# Side-chain swaps in a minibinder for ferrous iron transport protein A

The target is ferrous iron transport protein A from Chloroflexota.

Target sequence: MSEVEVTDSFPLMFAEKGEVVWLTEIRSGDKLRRRLNELGLYVGMEVRVVQGSNSGPMILAVKNDTRLAVGRGMAQKIMVKRSKGAE

Starting binder sequence: DNYYYLNVTKDAIRFLDEDGNILQTIHIVGVLSDEELAEMILLLIKRIADKNDLDLEIIGASKDNPITVNGVTIYADEEGFTLLLKNRKR

Predicted structure:
């Protein structure tokens, strides 16, 4: 199933600045999911955390060109897993 | 350049140079509360300033419908609002 064996999905809000994470699930209503899809963000894509949740809303980089601002409520509903060692 | 702009709409925040060129766009996903928006604006200004070796200060806004965010009057309408930022580096 997974070669990363110990990596489980976790809420985006816990991802740290500089991490590259892989979207596994969007636990929101259809409106928000469609908004994310319109901005080019789909389950199964990698995103980079530009600004972590410890300083307020999060900022994500998609395709290196696009930045998304995500409020705390939405950061709890987006599930991710680590795709490479940011440490 | 001594002046920059931060254009804020319900869907995006755009960082502009003095000539109005868009240097960065950040898309807003979902709904941000007034507090979250204020926090995001301040974080973006600091982050952009650090990345570009600038020291940016909000010195005004340009819209008819004022909103106060952390002591700064911001004017908003259907097209959003724009903050005037001054580079105070050194």
């Amino acid at each position: 199933m997974s070669e990363v064996e110990v990596t489980d999905s976790f809420p985006l809000m816990f991802a740290e600045k500089g991490e590259v994470v892989w979207l596994t699930e969007i636990r929101s209503g259809d409106k928000l999911r469609r908004r994310l899809n319109e901005l080019g963000l789909y389950v199964g894509m990698e995103v980079r955390v530009v600004q972590g949740s410890n300083s307020g809303p999060m900022i994500l980089a998609v395709k290196n060109d696009t930045r998304l601002a995500v409020g705390r409520g939405m950061a709890q509903k987006i599930m991710v897993k680590r795709s490479k060692g940011a440490e | 350049d001594n002046y920059y702009y931060l254009n804020v709409t319900k869907d995006a925040i755009r960082f502009l140079d003095e000539d109005g060129n868009i240097l960065q766009t950040i898309h807003i996903v979902g709904v941000l509360s007034d507090e979250e928006l204020a926090e995001m604006i301040l974080l973006l200004i600091k982050r952009i300033a650090d990345k570009n070796d600038l020291d940016l200060e909000i010195i005004g806004a340009s819209k008819d419908n004022p909103i106060t965010v952390n002591g700064v009057t911001i004017y908003a309408d259907e097209e959003g609002f724009t903050l005037l930022l001054k580079n105070r580096k050194r």

Every structure and binding outcome here is a computed prediction, with nothing measured in the lab.

## K51Y

Lys51, on the binder's first helix, sits near another positive charge, target Arg67.

Q: Could K51Y boost the binder's predicted affinity?

A: No, predicted binding stays about level. Tyr51 makes no lasting contact with the target, and removing the like charge seems to buy little. The starting design remains the parent sequence, the one each new mutant is built from and compared with.

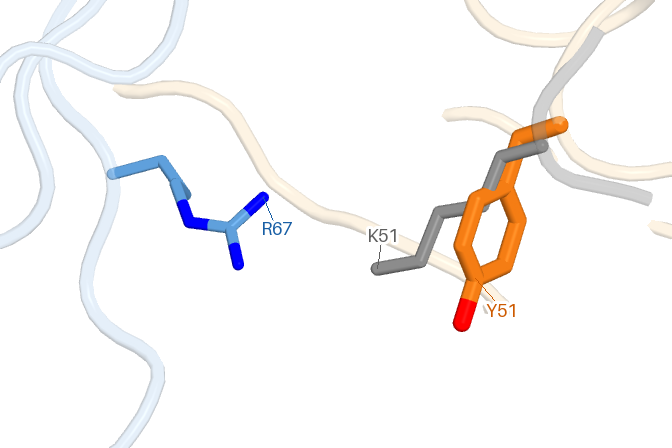
K51Y beside target Arg67, with the old side chain in gray, the new one in orange and the target in blue. Throughout, dashed lines are the polar contacts of just the one model drawn; the text goes by what most predictions agree on, which may be fewer bonds.

## E39D

On the same helix, binder Glu39 forms a salt bridge with target Arg72.

Q: True or false: with E39D, the mutant is predicted to bind less well than the parent sequence.

A: False; it is expected to bind about as well. The shorter Asp39 loses the bridge and only grazes target Ser55, Gly56 and Pro57, so that bridge appears dispensable. Glu39 stays.

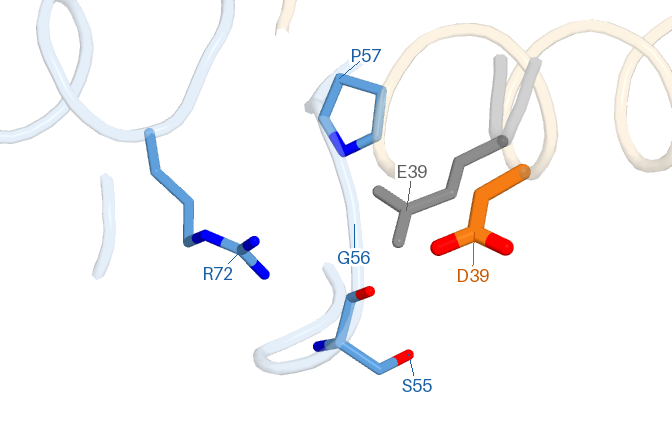
E39D with target Ser55, Gly56, Pro57 and Arg72.

## E36R

Binder Glu36, also on the helix, rests against target Pro57 and hydrogen-bonds to the backbone of target Arg72.

Q: Up, down or flat: where does E36R send predicted binding?

A: Down, a long way. The mutant has no reliable modelled placement, so its contacts are unknown. Plausibly, arginine cannot accept the backbone hydrogen bond and is repelled by target Arg72. The swap is dropped.

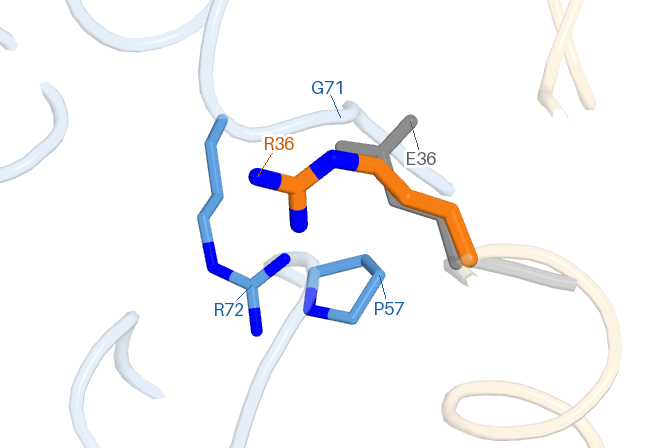
E36R laid onto the parent's pose, near target Pro57, Gly71 and Arg72.

## H27I

His27, on the binder's third strand, touches target Leu39 and Leu68, while its backbone pairs with those of target Arg67 and Ala69.

Q: Is H27I expected to strengthen binding?

A: No, the prediction is neutral, and His27 stays. Ile27 keeps the same contacts, likely because backbone pairing asks little of this side chain. Binder Val29 gains target Val70, while binder Asp11 and Ile28 lose their backbone hydrogen bonds to target Arg35.

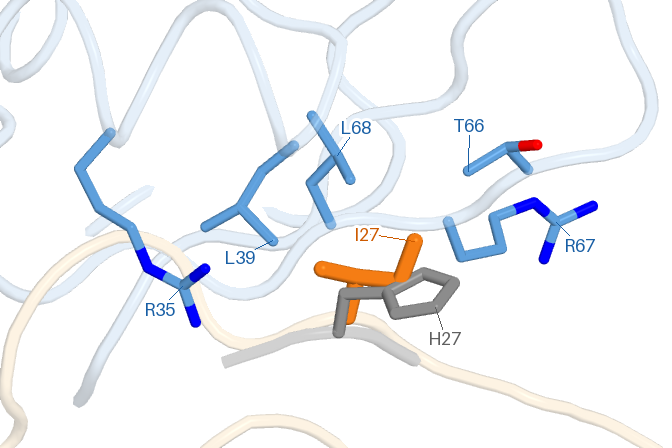
H27I among target Arg35, Leu39, Arg67 and Leu68.

## E36W

This swap puts a large aromatic ring in place of binder Glu36, which contacts target Pro57 and the backbone of target Arg72.

Q: Could E36W raise the modelled affinity?

A: No, predicted binding falls sharply, and again no dependable pose emerges. Since uncharged tryptophan fails too, charge reversal is unlikely to be the whole story. Both replacements are bulky and probably forfeit the hydrogen bond. Glu36 is retained.

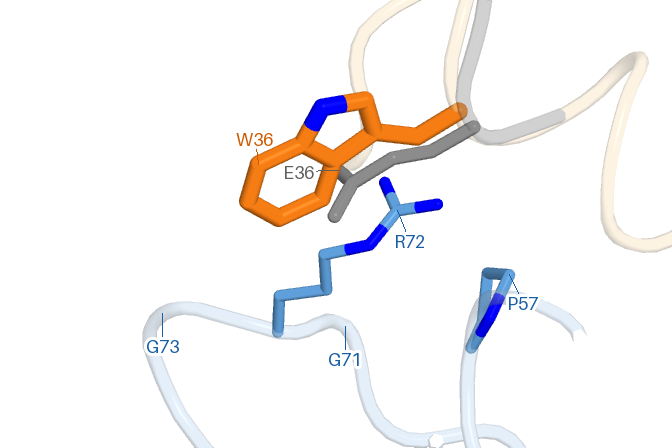
E36W laid onto the parent's pose, near target Pro57, Gly71, Arg72 and Gly73.

## I26Y

Ile26, on the binder's third strand, lies against target strand residues Arg67, Leu68 and Ala69.

Q: True or false: I26Y leaves predicted binding weaker than that of the parent sequence.

A: False; the mutant is predicted to bind better. Tyr26 still touches target Arg67 and now reaches target Ile59, while contact with target Pro57 passes from binder Glu36 to Glu39. The ring probably helps by spanning a hydrophobic side chain and the arginine's long stem. I26Y joins the parent sequence.

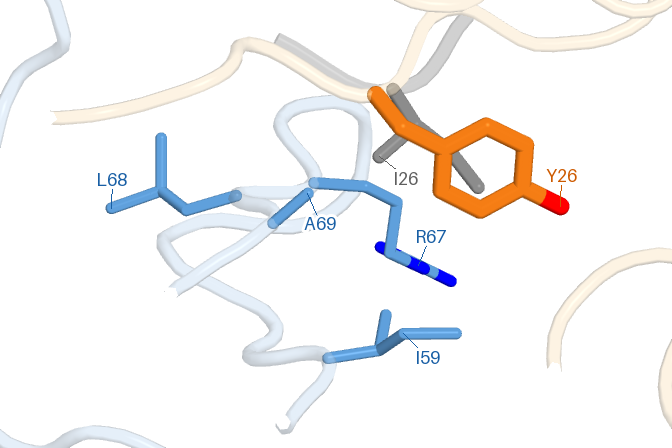
I26Y with target Ile59, Arg67, Leu68 and Ala69.

## E39K

Binder Glu39 now leans on target Pro57 as well as pairing with target Arg72.

Q: Does E39K move predicted binding up, move it down or leave it flat?

A: Down. Lys39 holds no steady contact, and new polar contacts from binder Asp11, Gln24 and Val29 do not make up the difference. Because aspartate gives up the salt bridge at little cost, the likelier problem is a positive charge near target Arg72. Glu39 stays.

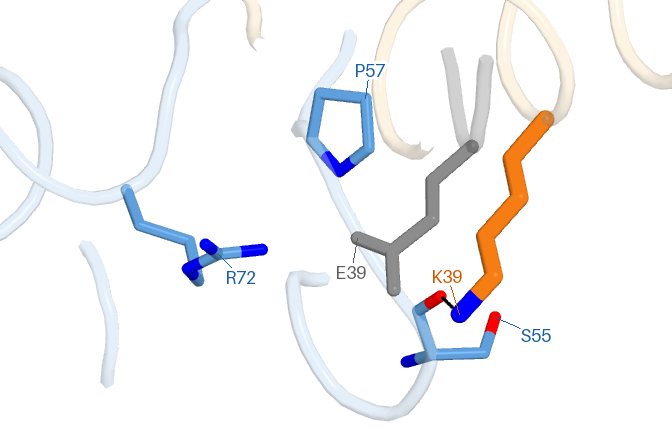
E39K with target Ser55, Pro57 and Arg72.

## R47D

Arg47, on the binder's helix, touches target Val50. In the starting design it also lies close to the positive charge of target Lys17.

Q: Is R47D predicted to strengthen binding?

A: Yes, the predicted gain is large. Asp47 nestles against target Gln51 and hydrogen-bonds to it, although binder Val29 loses touch with target Leu68. A short, negative hydrogen-bond acceptor probably suits a surface carrying target Lys17 and Arg67 better than arginine does. R47D is carried forward.

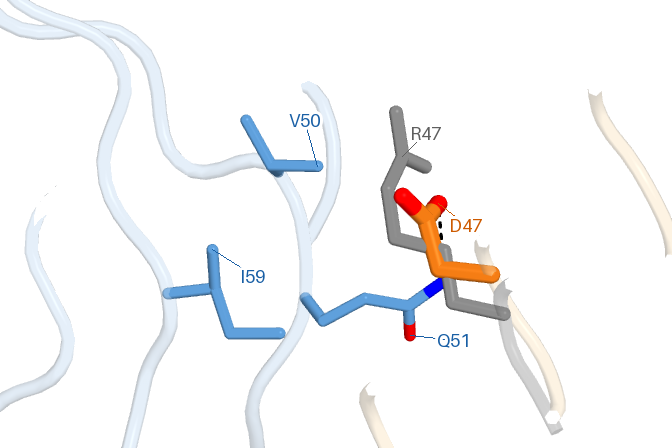
R47D with target Val50, Gln51 and Ile59.

## V29A

Val29, in the loop after the binder's third strand, packs against target Leu36 and shares a backbone hydrogen bond with target Ala69.

Q: Could V29A improve predicted affinity?

A: No, it is expected to weaken binding greatly. Ala29 keeps the backbone bond but no longer reaches target Leu36, and binder Asp11 and Ile28 let go of target Arg35. H27I loses those same Arg35 bonds harmlessly, which points to missing hydrophobic packing as the cause. Val29 remains.

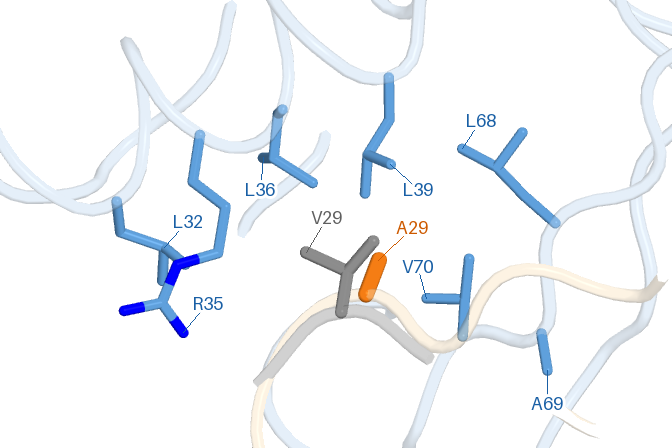
V29A among target Leu32, Arg35, Leu36, Ala69 and Val70.

## Y26W

Binder Tyr26 spans target Ile59 and Arg67, and this swap enlarges its ring.

Q: True or false: with Y26W, modelled binding falls short of the parent sequence.

A: True, the mutant is predicted to bind less well. Trp26 keeps target Arg67 but loses Ile59, and binder Gln24 slips off that arginine. Ring shape seems to matter more than sheer size, and Tyr26 stays.

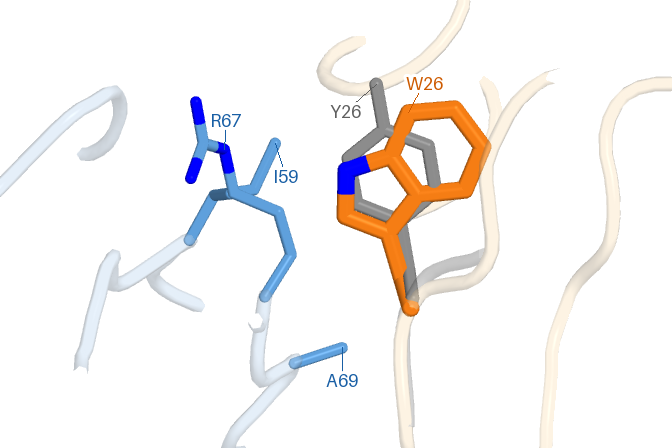
Y26W with target Ile59, Arg67 and Ala69.

## L43G

Leu43, on the binder's helix, sits against Pro57 in a target loop.

Q: Up, down or flat: what does L43G do to predicted binding?

A: Down, steeply. Gly43 merely brushes target Gln51, Ser55 and Pro57, and binder Glu39 also loses the proline. Glycine removes a hydrophobic surface and may loosen the helix too. The parent sequence keeps Leu43.

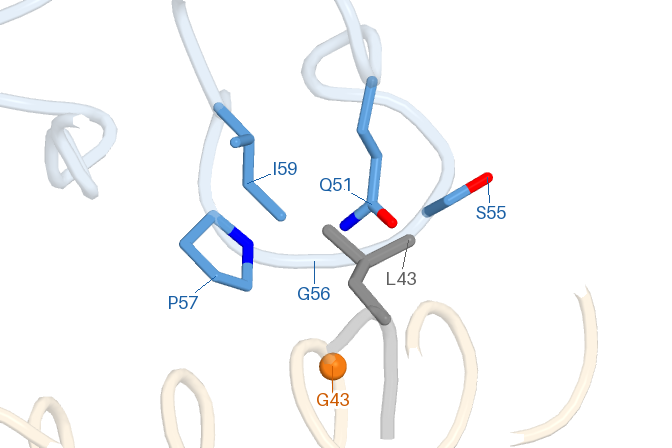
L43G with target Gln51, Ser55, Pro57 and Ile59.

## I28V

Ile28, on the binder's third strand, hydrogen-bonds to target Arg35 through its own backbone.

Q: Is I28V expected to tighten binding?

A: No, predicted binding hardly moves. Val28 keeps the bond, which should not need the lost methyl group. Binder Val29 picks up target Met74, while binder Gln24 loses target Arg67. The swap is not kept.

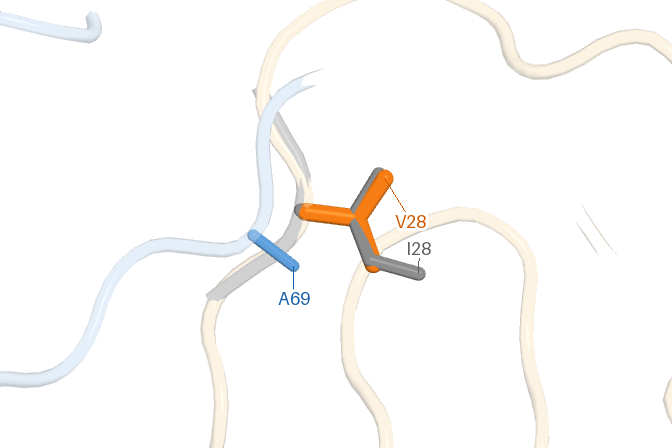
I28V beside target Ala69.

## H27F

In the parent sequence, binder His27 touches target Leu39 and pairs with the backbone of target Arg67 and Ala69.

Q: Could H27F boost the computed affinity?

A: No, it stays about level. Phe27 preserves those contacts and adds target Thr66. Binder Leu43 also reaches target Ile59, and binder Asp47 forms a salt bridge with target Arg67. The contacts do not explain why these additions bring no gain. His27 stays.

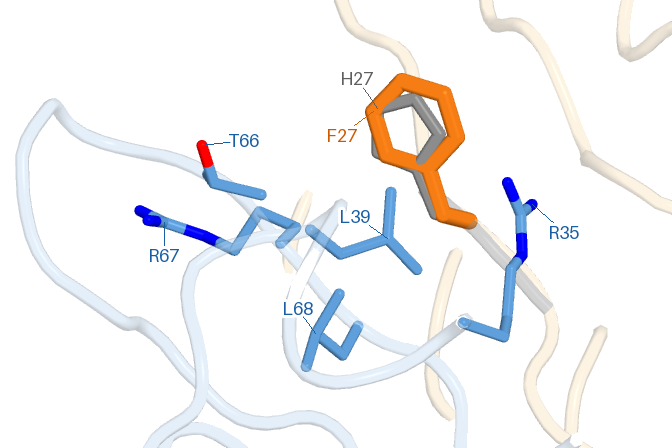
H27F among target Leu39, Thr66, Arg67 and Leu68.

## L44R

Leu44, on the binder's helix, makes a hydrophobic contact with target Ile59.

Q: True or false: the L44R mutant is expected to bind less well than the parent sequence.

A: True, and the predicted loss is large. The mutant cannot be placed on the target with confidence. A long, charged side chain probably fits poorly against target Ile59, and it could also disturb the binder's fold. The swap is discarded.

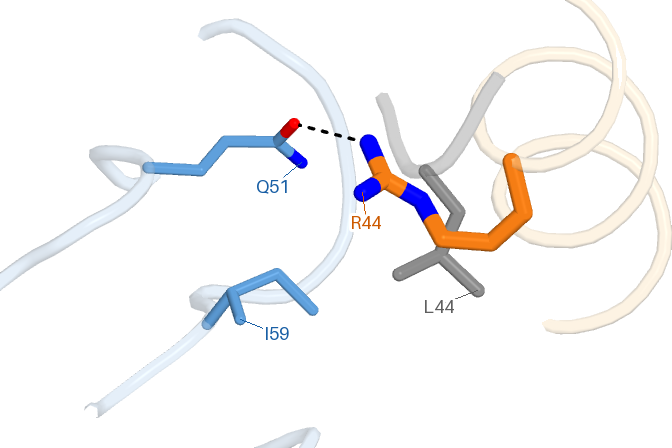
L44R with target Gln51 and Ile59.

## D47Y

Binder Asp47 both touches target Gln51 and hydrogen-bonds to it.

Q: Is predicted binding up, down or flat with D47Y?

A: Down. Tyr47 lies against target Gln51 and Ile59 but lacks the hydrogen bond. The binder's strand gains contacts with target Asp65, Arg67 and Leu68, while hydrogen bonds to target Arg35 and Arg72 disappear. The bulky ring may be shifting the binder, trading away useful polar contacts. Asp47 remains.

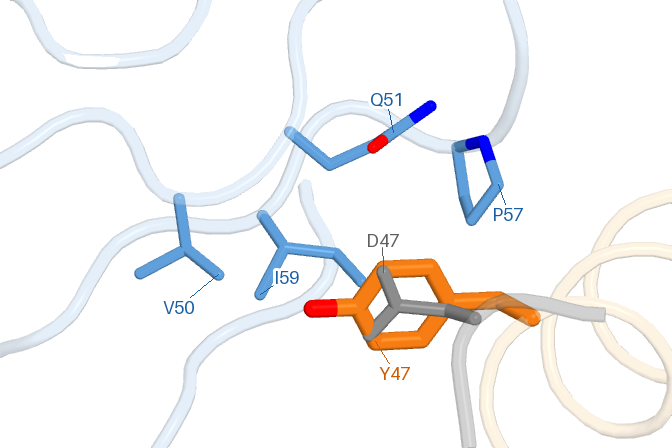
D47Y, with the parent binder laid onto the new pose, near target Val50, Gln51, Pro57 and Ile59.

## Y26D

This swap puts a negative charge where binder Tyr26 meets target Ile59 and Arg67.

Q: Is Y26D predicted to strengthen binding?

A: No, modelled binding is far weaker. Binder Asp26 and Asp47 both form salt bridges with target Arg67, yet position 26 loses target Ile59. Binder Asp47 also stops packing against target Gln51, and binder Asp11 loses its bond to target Arg35. Charge pairing apparently cannot replace the ring's nonpolar cover, so Tyr26 stays.

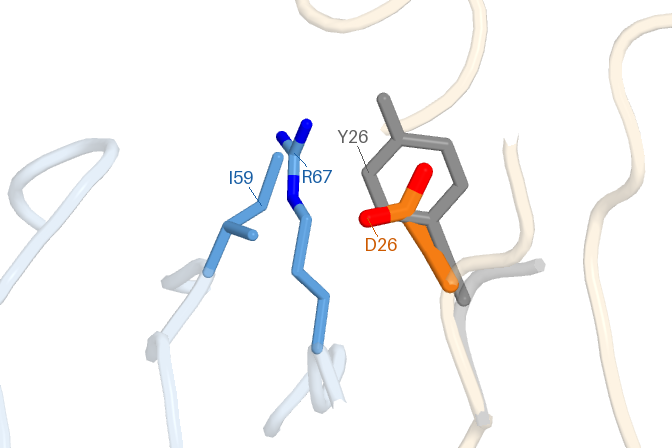
Y26D with target Ile59 and Arg67.

## L44V

Binder Leu44 rests on target Ile59, and valine is a smaller side chain that is still hydrophobic.

Q: Could L44V raise the predicted affinity?

A: Yes, binding is predicted to improve. Val44 keeps target Ile59, which binder Leu43 now touches too. Binder Lys46 meets target Gln51, and binder Asp47 forms a salt bridge with target Arg67. The smaller residue may let the helix settle closer, although the Leu43 and Asp47 contacts also appear in the neutral H27F mutant and are unlikely to explain the gain alone. L44V is kept.

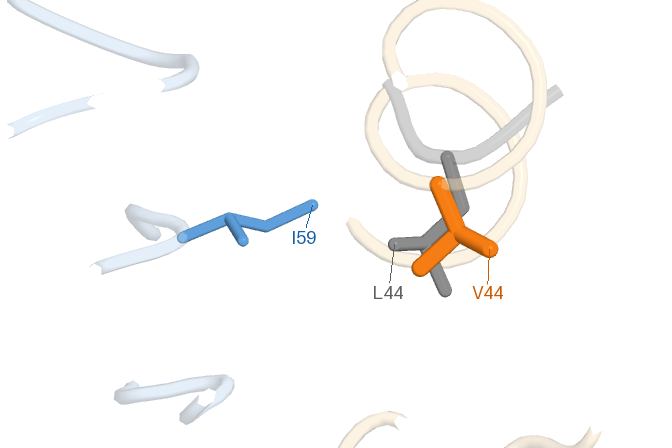
L44V beside target Ile59.

## I26Y, L44V and R47D together

The best design in the series carries these three swaps. Its modelled interface is confident, and it is predicted to bind far better than the starting design.

Final binder sequence: DNYYYLNVTKDAIRFLDEDGNILQTYHIVGVLSDEELAEMILLVIKDIADKNDLDLEIIGASKDNPITVNGVTIYADEEGFTLLLKNRKR

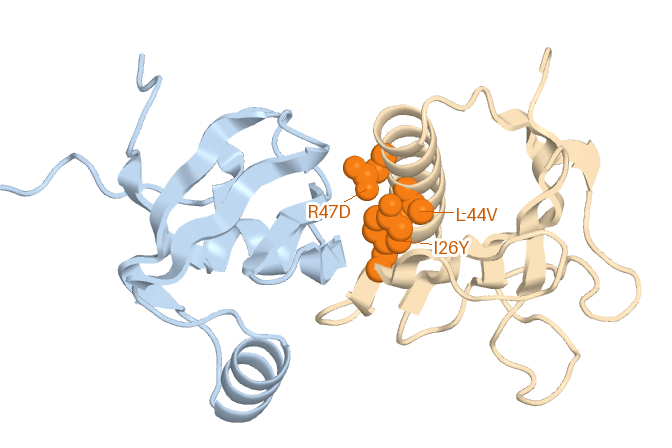
The final complex, with the target in pale blue, the binder in pale orange and the side chains from I26Y, L44V and R47D as orange spheres.

## What this target wants from a binder

The predictions favor a binder that pairs a strand with the backbone of target Arg67 and Ala69 and lays a helix across target Gln51, Pro57 and Ile59.

Along the binder's strand, position 26 does best with tyrosine, the only residue tried there that reaches both target Ile59 and Arg67. Position 29 appears to need enough hydrophobic bulk to meet target Leu36. Positions 27 and 28 hydrogen-bond through their backbones and tolerate the hydrophobic swaps tried.

On the binder's helix, Met40 (never varied), Leu43 and Val44 form a nonpolar face over target Pro57 and Ile59, with valine preferred to leucine at 44. Acidic binder residues flank that face: Glu36 engages target Arg72, and Asp47 meets target Gln51 and Arg67. Binder position 39 accepts either acid, and position 51 does as well with tyrosine as with lysine.

In the binder, the predictions argue against positive charge at 36, 39, 44 or 47, tryptophan at 26 or 36, and tyrosine at 47. They also disfavor stripping away the packing at 26, 29 or 43, even when, as at 26, a salt bridge comes in return.